Client: Which surface does my minibinder cover? The target is a winged helix-turn-helix transcriptional regulator from Nitrososphaerota.

Target: MESPWKAMSDDSRRQILILLKEKDMTPTEISKHFQFTMPAISTHLRILKNSDLVVQNKIGKNRIYSLNREKALEMMNFFAGIWDYNLKSLKEFLENQKGGKK

Starting binder: SKDKEIAKEPIGQIIFLAQAFDKDPDGKIYSKEEKKEILTGMVFVLQLQLPSSFDKEIKEIIEFIKKEEYEKVAEGLQKIKNQ

Backbone model:
């Protein structure tokens, strides 16, 4: 499982998430906002999907991506639940989200 | 409106963190890069919950994070919270 924290660390992936906040989109629609190749767009979307930040739905021939609003809300509530005034606990949380380092 | 209400408590928590980072520039637990990564991620998660009318203000706050101007990060978030 990809860490959603790592998935959001890239400027381009953050821009994709902002687009999807407004409207569900196909990869072609997303690509119109960037100077990327289609393989590059597909790689970004795979990373976001593997971190559960976006959901892919197949409708007819098209793959439509949407923001996983439930995951976004879960992330905000989870931080609020463990982040109080204890920076050590926050650091431990972030280290665990770095993709399974042991 | 409802999305904005959901976001108000996390805004206060992010403000507190930015103020803590500002008061401890050589923090024992987090490097300068870790501070930027943490605040950028939290501010971005906040952005996903806010109306898009706040996107310009959020972009400015993210630029303050990149410049390590954490007092201005806290001030910008307080301005959003007061709206």
């Amino acid at each position: 499982m990809e860490s959603p924290w790592k998935a959001m660390s890239d400027d381009s992936r953050r821009q994709i998430l902002i687009l999807l906040k407004e409207k569900d989109m196909t990869p072609t629609e997303i690509s119109k906002h960037f100077q990327f190749t289609m393989p590059a767009i597909s790689t970004h979307l795979r990373i976001l999907k593997n971190s559960d930040l976006v959901v892919q739905n197949k409708i007819g021939k098209n793959r439509i991506y949407s923001l996983n609003r439930e995951k976004a809300l879960e992330m905000m509530n989870f931080f609020a639940g463990i982040w109080d005034y204890n920076l050590k606990s926050l650091k431990e949380f972030l280290e665990n989200q770095k993709g399974g380092k042991k | 409106s409802k999305d904005k209400e959901i976001a108000k408590e996390p805004i206060g928590q992010i403000i507190f963190l930015a103020q803590a980072f500002d008061k401890d520039p050589d923090g024992k637990i987090y490097s300068k890069e870790e501070k930027k990564e943490i605040l950028t991620g939290m501010v971005f998660v906040l952005q996903l919950q806010l109306p898009s009318s706040f996107d310009k203000e959020i972009k400015e706050i993210i630029e303050f994070i990149k410049k390590e101007e954490y007092e201005k990060v806290a001030e910008g978030l307080q301005k959003i919270k007061n709206q």

Consultant: A mostly helical face, including target M8, R14, L17, I18 and K21, then M75, M76 and the stretch from W83 to L94. All structures and outcomes here come from computation, not measurement.

Client: The starting binder is our baseline. Its Q13 touches target A80 and W83, I38 touches L94, and Q47 meets I18 and K21. What about Q13L, I38V and Q47V?

Consultant: Predicted affinity decreases sharply. L13 moves to target F79, V38 keeps L94, and V47 loses I18 but retains its backbone hydrogen bond to K21. Reduced packing around W83 and I18 may be responsible.

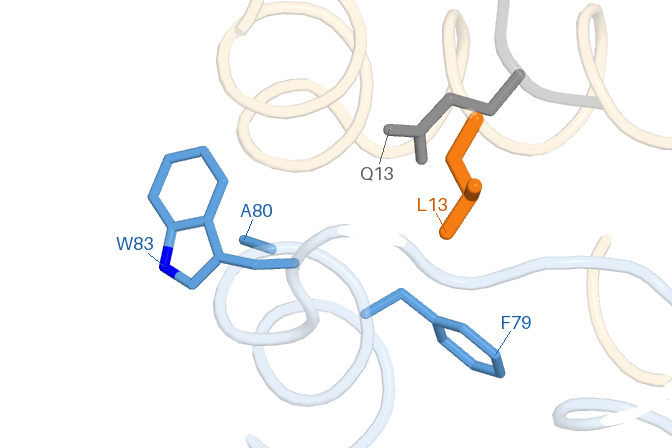
Q13L near target F79, A80 and W83, with the old side chain gray, the new orange and target residues blue. Throughout, dashed lines are the polar contacts of just the one model drawn; the text goes by what most predictions agree on, which may be fewer bonds.

Client: And E37D, M42L and Q47I? Binder E37 has no steady partner, M42 rests on target W83, and Q47 meets I18 and K21.

Consultant: The modelled interface deteriorates. D37 stays unengaged, L42 switches to target W5 and F79, and I47 loses I18. Again W83 and I18 lose cover, though no edit is isolated.

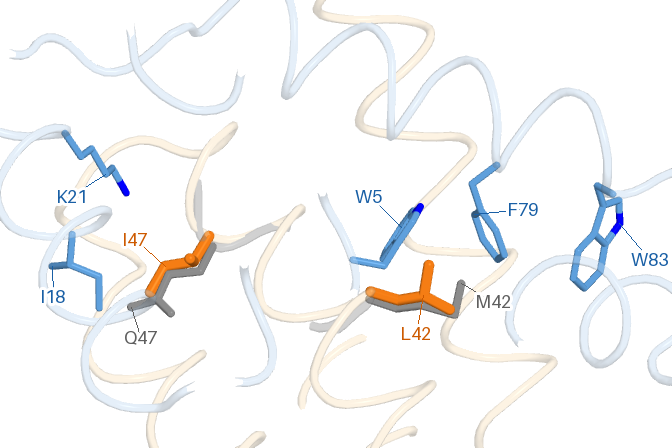
M42L and Q47I with target W5, I18, K21, F79 and W83.

Client: Binder F44 sits among target M8, R14, L17 and I18. What does F44M do?

Consultant: Predicted affinity decreases. Methionine reaches the same residues, but a flexible chain probably fills this site less well than a flat ring. Binder L17 also leaves target W83.

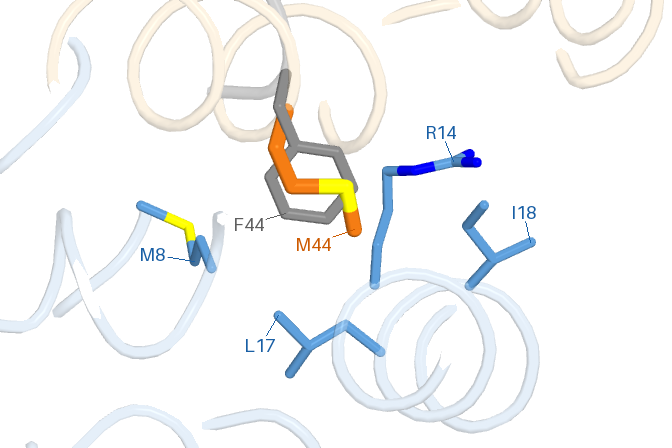
F44M among target M8, R14, L17 and I18.

Client: V45, in the binder's second helix, touches target M8, M75 and M76. How does V45P fare?

Consultant: The modelled interface improves, making this the baseline. Proline keeps those partners, while binder A20 gains target L87, T40 gains R14, and K66 forms a salt bridge with D11. Proline often bends helices, and here it may seat the binder better.

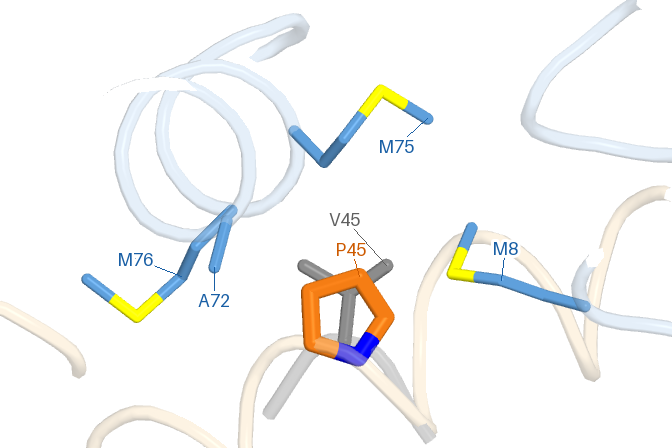
V45P beside target M8, M75 and M76.

Client: Next are Y30F, Q49K and I62L. Binder loop residue Y30 packs against target L87 and K91 and hydrogen-bonds to their backbone. Q49 touches target L73 and M76, and I62 grazes R14.

Consultant: There is a large decrease in predicted affinity. F30 loses the hydrogen bonding but adds target L90, K49 keeps only M76, and L62 disengages. Binder S52 also loses its bond to target E22. Lysine may suit that nonpolar patch poorly, but the causes are entangled.

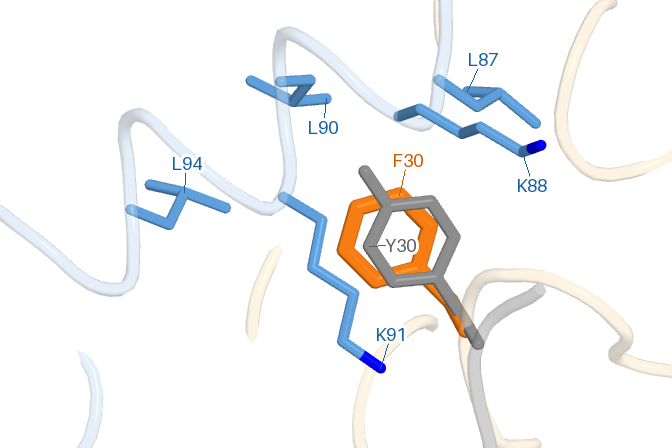
Y30F with target L87, L90 and K91.

Client: What if Y30F comes with A20Q and L46V? Binder A20 touches target L87, and L46 touches M76.

Consultant: Predicted affinity increases, and all three edits enter the baseline. Q20 and V46 keep those partners, and F30 again adds target L90. The tyrosine hydroxyl seems dispensable, though no single edit can take the credit.

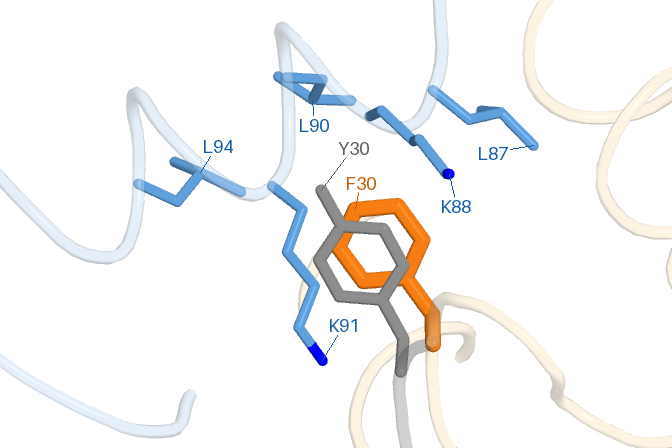
Y30F facing target L87, L90, K91 and L94.

Client: How about F16K, F44M and P45S? Binder F16 lies against target W83 and Y85, F44 occupies its site by I18, and P45 meets the three methionines.

Consultant: Predicted affinity is about level, so the baseline stays. K16 hydrogen-bonds to target Y85 but loses W83, M44 keeps its partners, and S45 loses M8. New contacts elsewhere, with target W5, K6 and L94, may offset the losses.

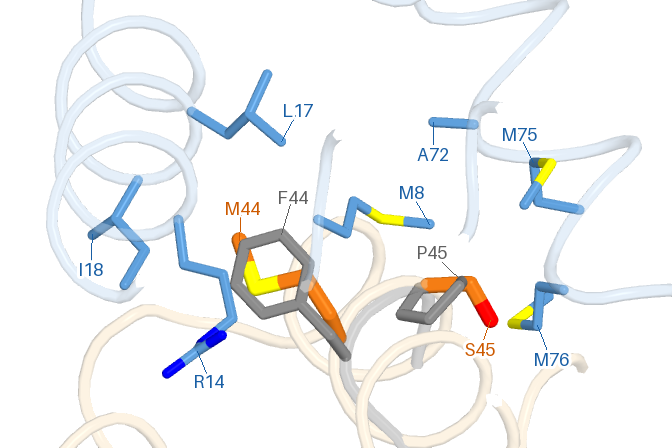
F44M and P45S with target M8, R14, I18, M75 and M76.

Client: And A7G, P10D and F44L? Binder A7 brushes target M76, P10 rests on it, and F44 has its usual partners.

Consultant: The modelled interface deteriorates badly, leaving no reliable placement to read contacts from. A charge beside M76, a helix-loosening glycine and a smaller residue at 44 could each contribute.

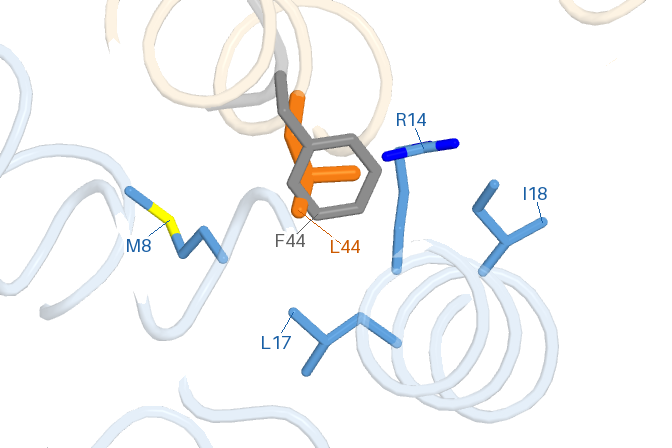
F44L with target M8, R14, L17 and I18.

Client: Binder I38 touches target L94, T40 touches R14, and A74 has no steady partner. What follows from I38L, T40I and A74S?

Consultant: The modelled interface improves, and this becomes the baseline. L38 spans target F79 and L94, I40 stays on R14, and S74 remains unengaged. Binder Q13 gains a hydrogen bond to F79's backbone, although positions 47 to 49 shed some packing. Better fit around F79 is a plausible reason.

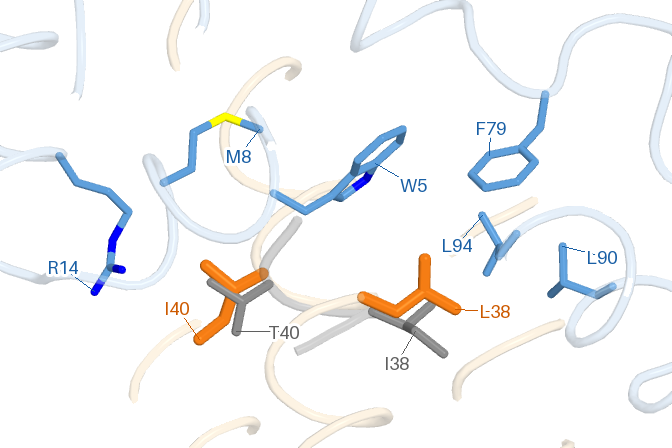
I38L and T40I near target R14, F79 and L94.

Client: What of K23L, F30I and P45I? Binder K23 is unengaged, F30 covers target L87, L90, K91 and L94, and P45 meets the methionines.

Consultant: Predicted affinity decreases. L23 stays free and I45 adds target F79, but I30 loses L90 and L94, and binder Q13 and I29 lose hydrogen bonds. Replacing proline may undo a favorable seating, though that edit is not isolated.

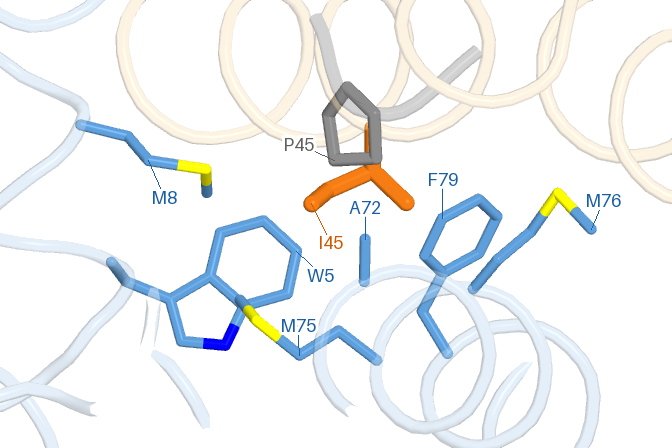
P45I among target M8, M75, M76 and F79.

Client: And F30L alone, on that same patch from target L87 to L94?

Consultant: Predicted affinity barely changes, and the baseline keeps F30. Leucine loses target L90 and L94, but binder E34 now packs against K91 and L94, perhaps compensating.

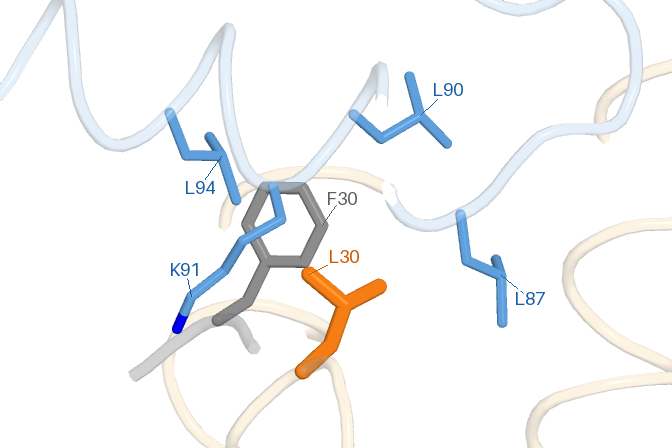
F30L beside target L87, L90, K91 and L94.

Client: Consider E37L, I40V and S52R. Binder E37 touches target W5 and K6, bonding to K6's backbone; I40 touches R14; S52 skims K21 and E22.

Consultant: The modelled interface is comparable, so the baseline stands. L37 and V40 keep the packing, without the hydrogen bond. R52 lies along target I18 and K21 and forms a salt bridge with E22, while binder D55 loses its bridge to K21. That may be an even trade.

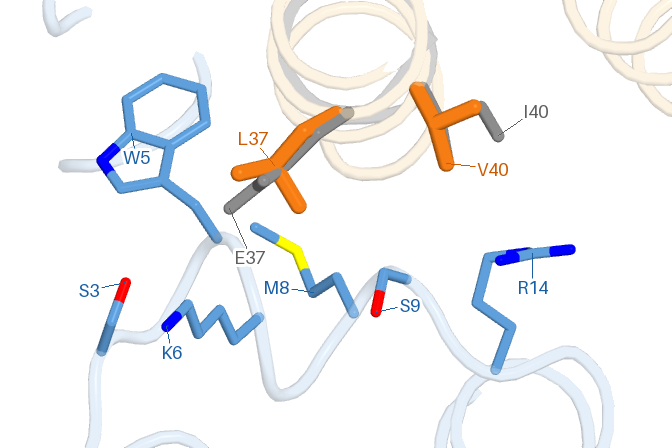
E37L and I40V with target W5, K6 and R14.

Client: Binder L17, in the first helix, only grazes target L87 and L90. What does L17P do?

Consultant: Predicted affinity decreases steeply. The binder shifts, P17 meets target W5, and first-helix contacts with M76, F79 and L87 are lost. Proline probably distorts this helix, so even a light contact position can matter structurally.

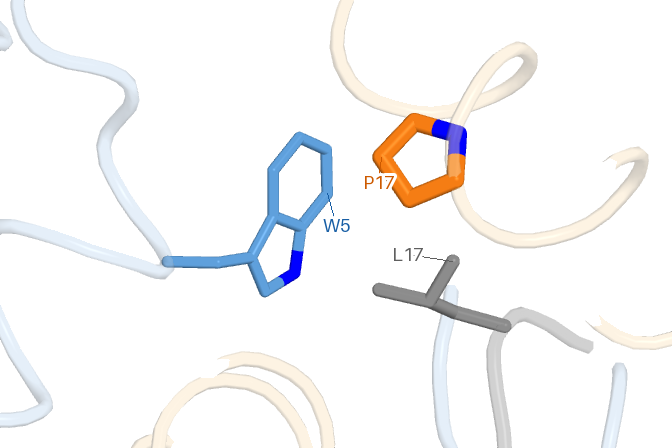
L17P near target W5, with the old binder laid onto the new pose.

Client: What about F44K, where the ring meets target M8, R14, L17 and I18?

Consultant: The modelled interface deteriorates greatly. Lysine keeps target M8 and R14 but loses L17 and I18. Lost hydrophobic packing and repulsion from the positive R14 are the likely causes.

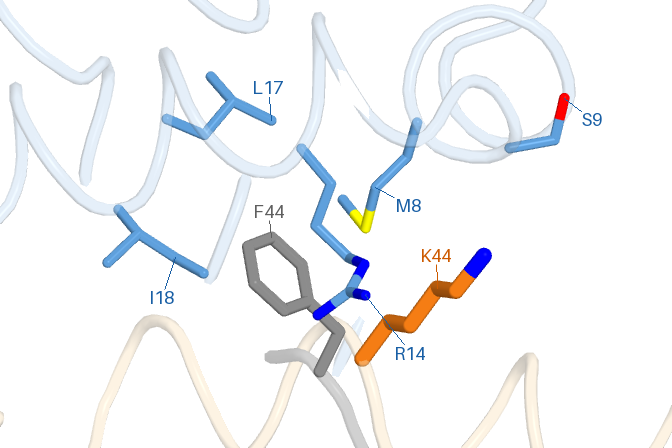
F44K among target M8, R14, L17 and I18.

Client: Binder E34 forms a salt bridge with target K91. And E34D?

Consultant: Predicted affinity holds roughly steady, and the baseline is unchanged. The shorter acid pairs with target K98 and touches L94, so one bridge apparently substitutes for another.

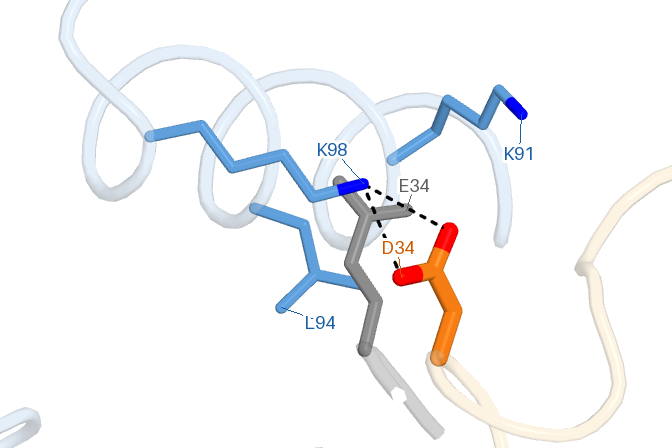
E34D with target K91, L94 and K98.

Client: How do I6A, F44E and L48N fare? Binder I6 touches target M76, F44 sits by R14, and L48 touches target L17 and K21.

Consultant: The modelled interface deteriorates severely, and no dependable binding arrangement emerges. All three edits remove hydrophobic surface, which probably outweighs any attraction between E44 and target R14.

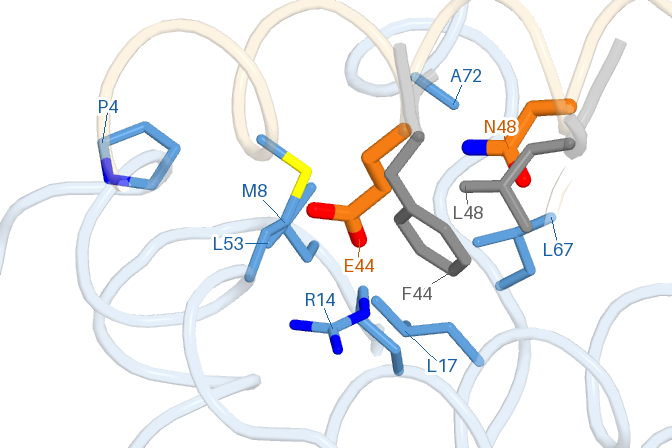
F44E and L48N near target M8, R14 and L17, with the variant laid onto the earlier pose.

Client: And E37K, V46L and L48N? Binder E37 meets target W5 and K6, V46 meets M76, and L48 meets target L17 and K21.

Consultant: Predicted affinity decreases greatly, and the binder cannot be placed with confidence. K37 might repel target K6, and asparagine may suit target L17 poorly. Both designs containing L48N fare badly, but neither isolates it.

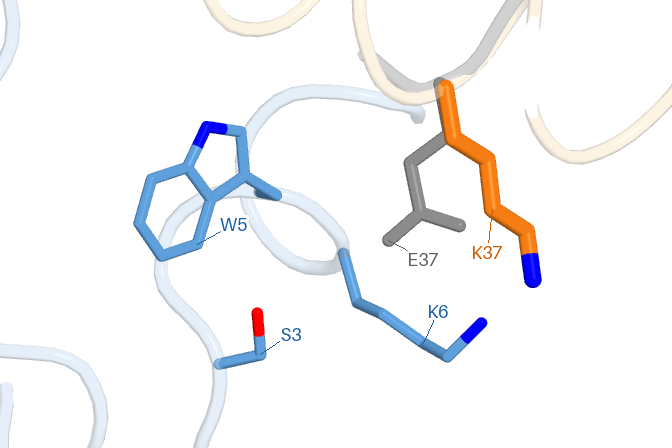
E37K near target S3, W5 and K6, with the variant laid onto the earlier pose.

Client: Which design is best overall?

Consultant: The one carrying A20Q, Y30F, I38L, T40I, V45P, L46V and A74S. Its modelled interface is confident and improves greatly on the start.

Final binder: SKDKEIAKEPIGQIIFLAQQFDKDPDGKIFSKEEKKELLIGMVFPVQLQLPSSFDKEIKEIIEFIKKEEYEKVSEGLQKIKNQ

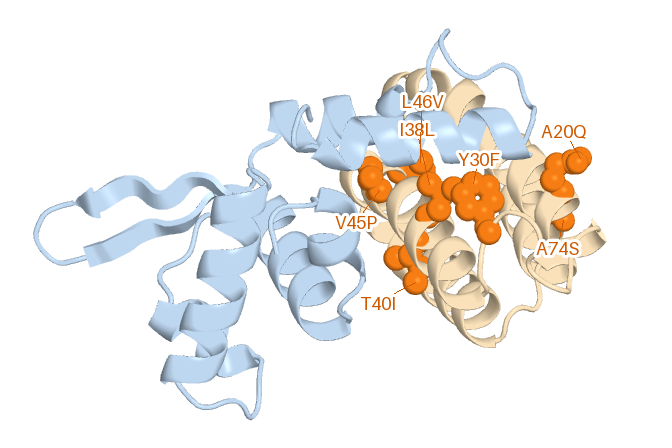
The final complex, with the target pale blue, the binder pale orange and side chains differing from the start as orange spheres.

Client: So what does this target want from a binder?

Consultant: The predictions favor a hydrophobic second helix: phenylalanine at 44 against target M8, R14, L17 and I18, and proline at 45 against the methionines. Single edits support both. With less certainty, they favor leucine at 38 for target F79 and L94, and at 48 for target L17.

Around that core, phenylalanine or leucine at binder position 30 covers target L87, Q13 bonds to F79's backbone, and I6, P10 and V46 give target M76 nonpolar neighbors. Salt bridges at the rim appear exchangeable. The predictions argue against charge at 44 and proline at 17, and more tentatively against a polar residue at 48 or charges beside target M76.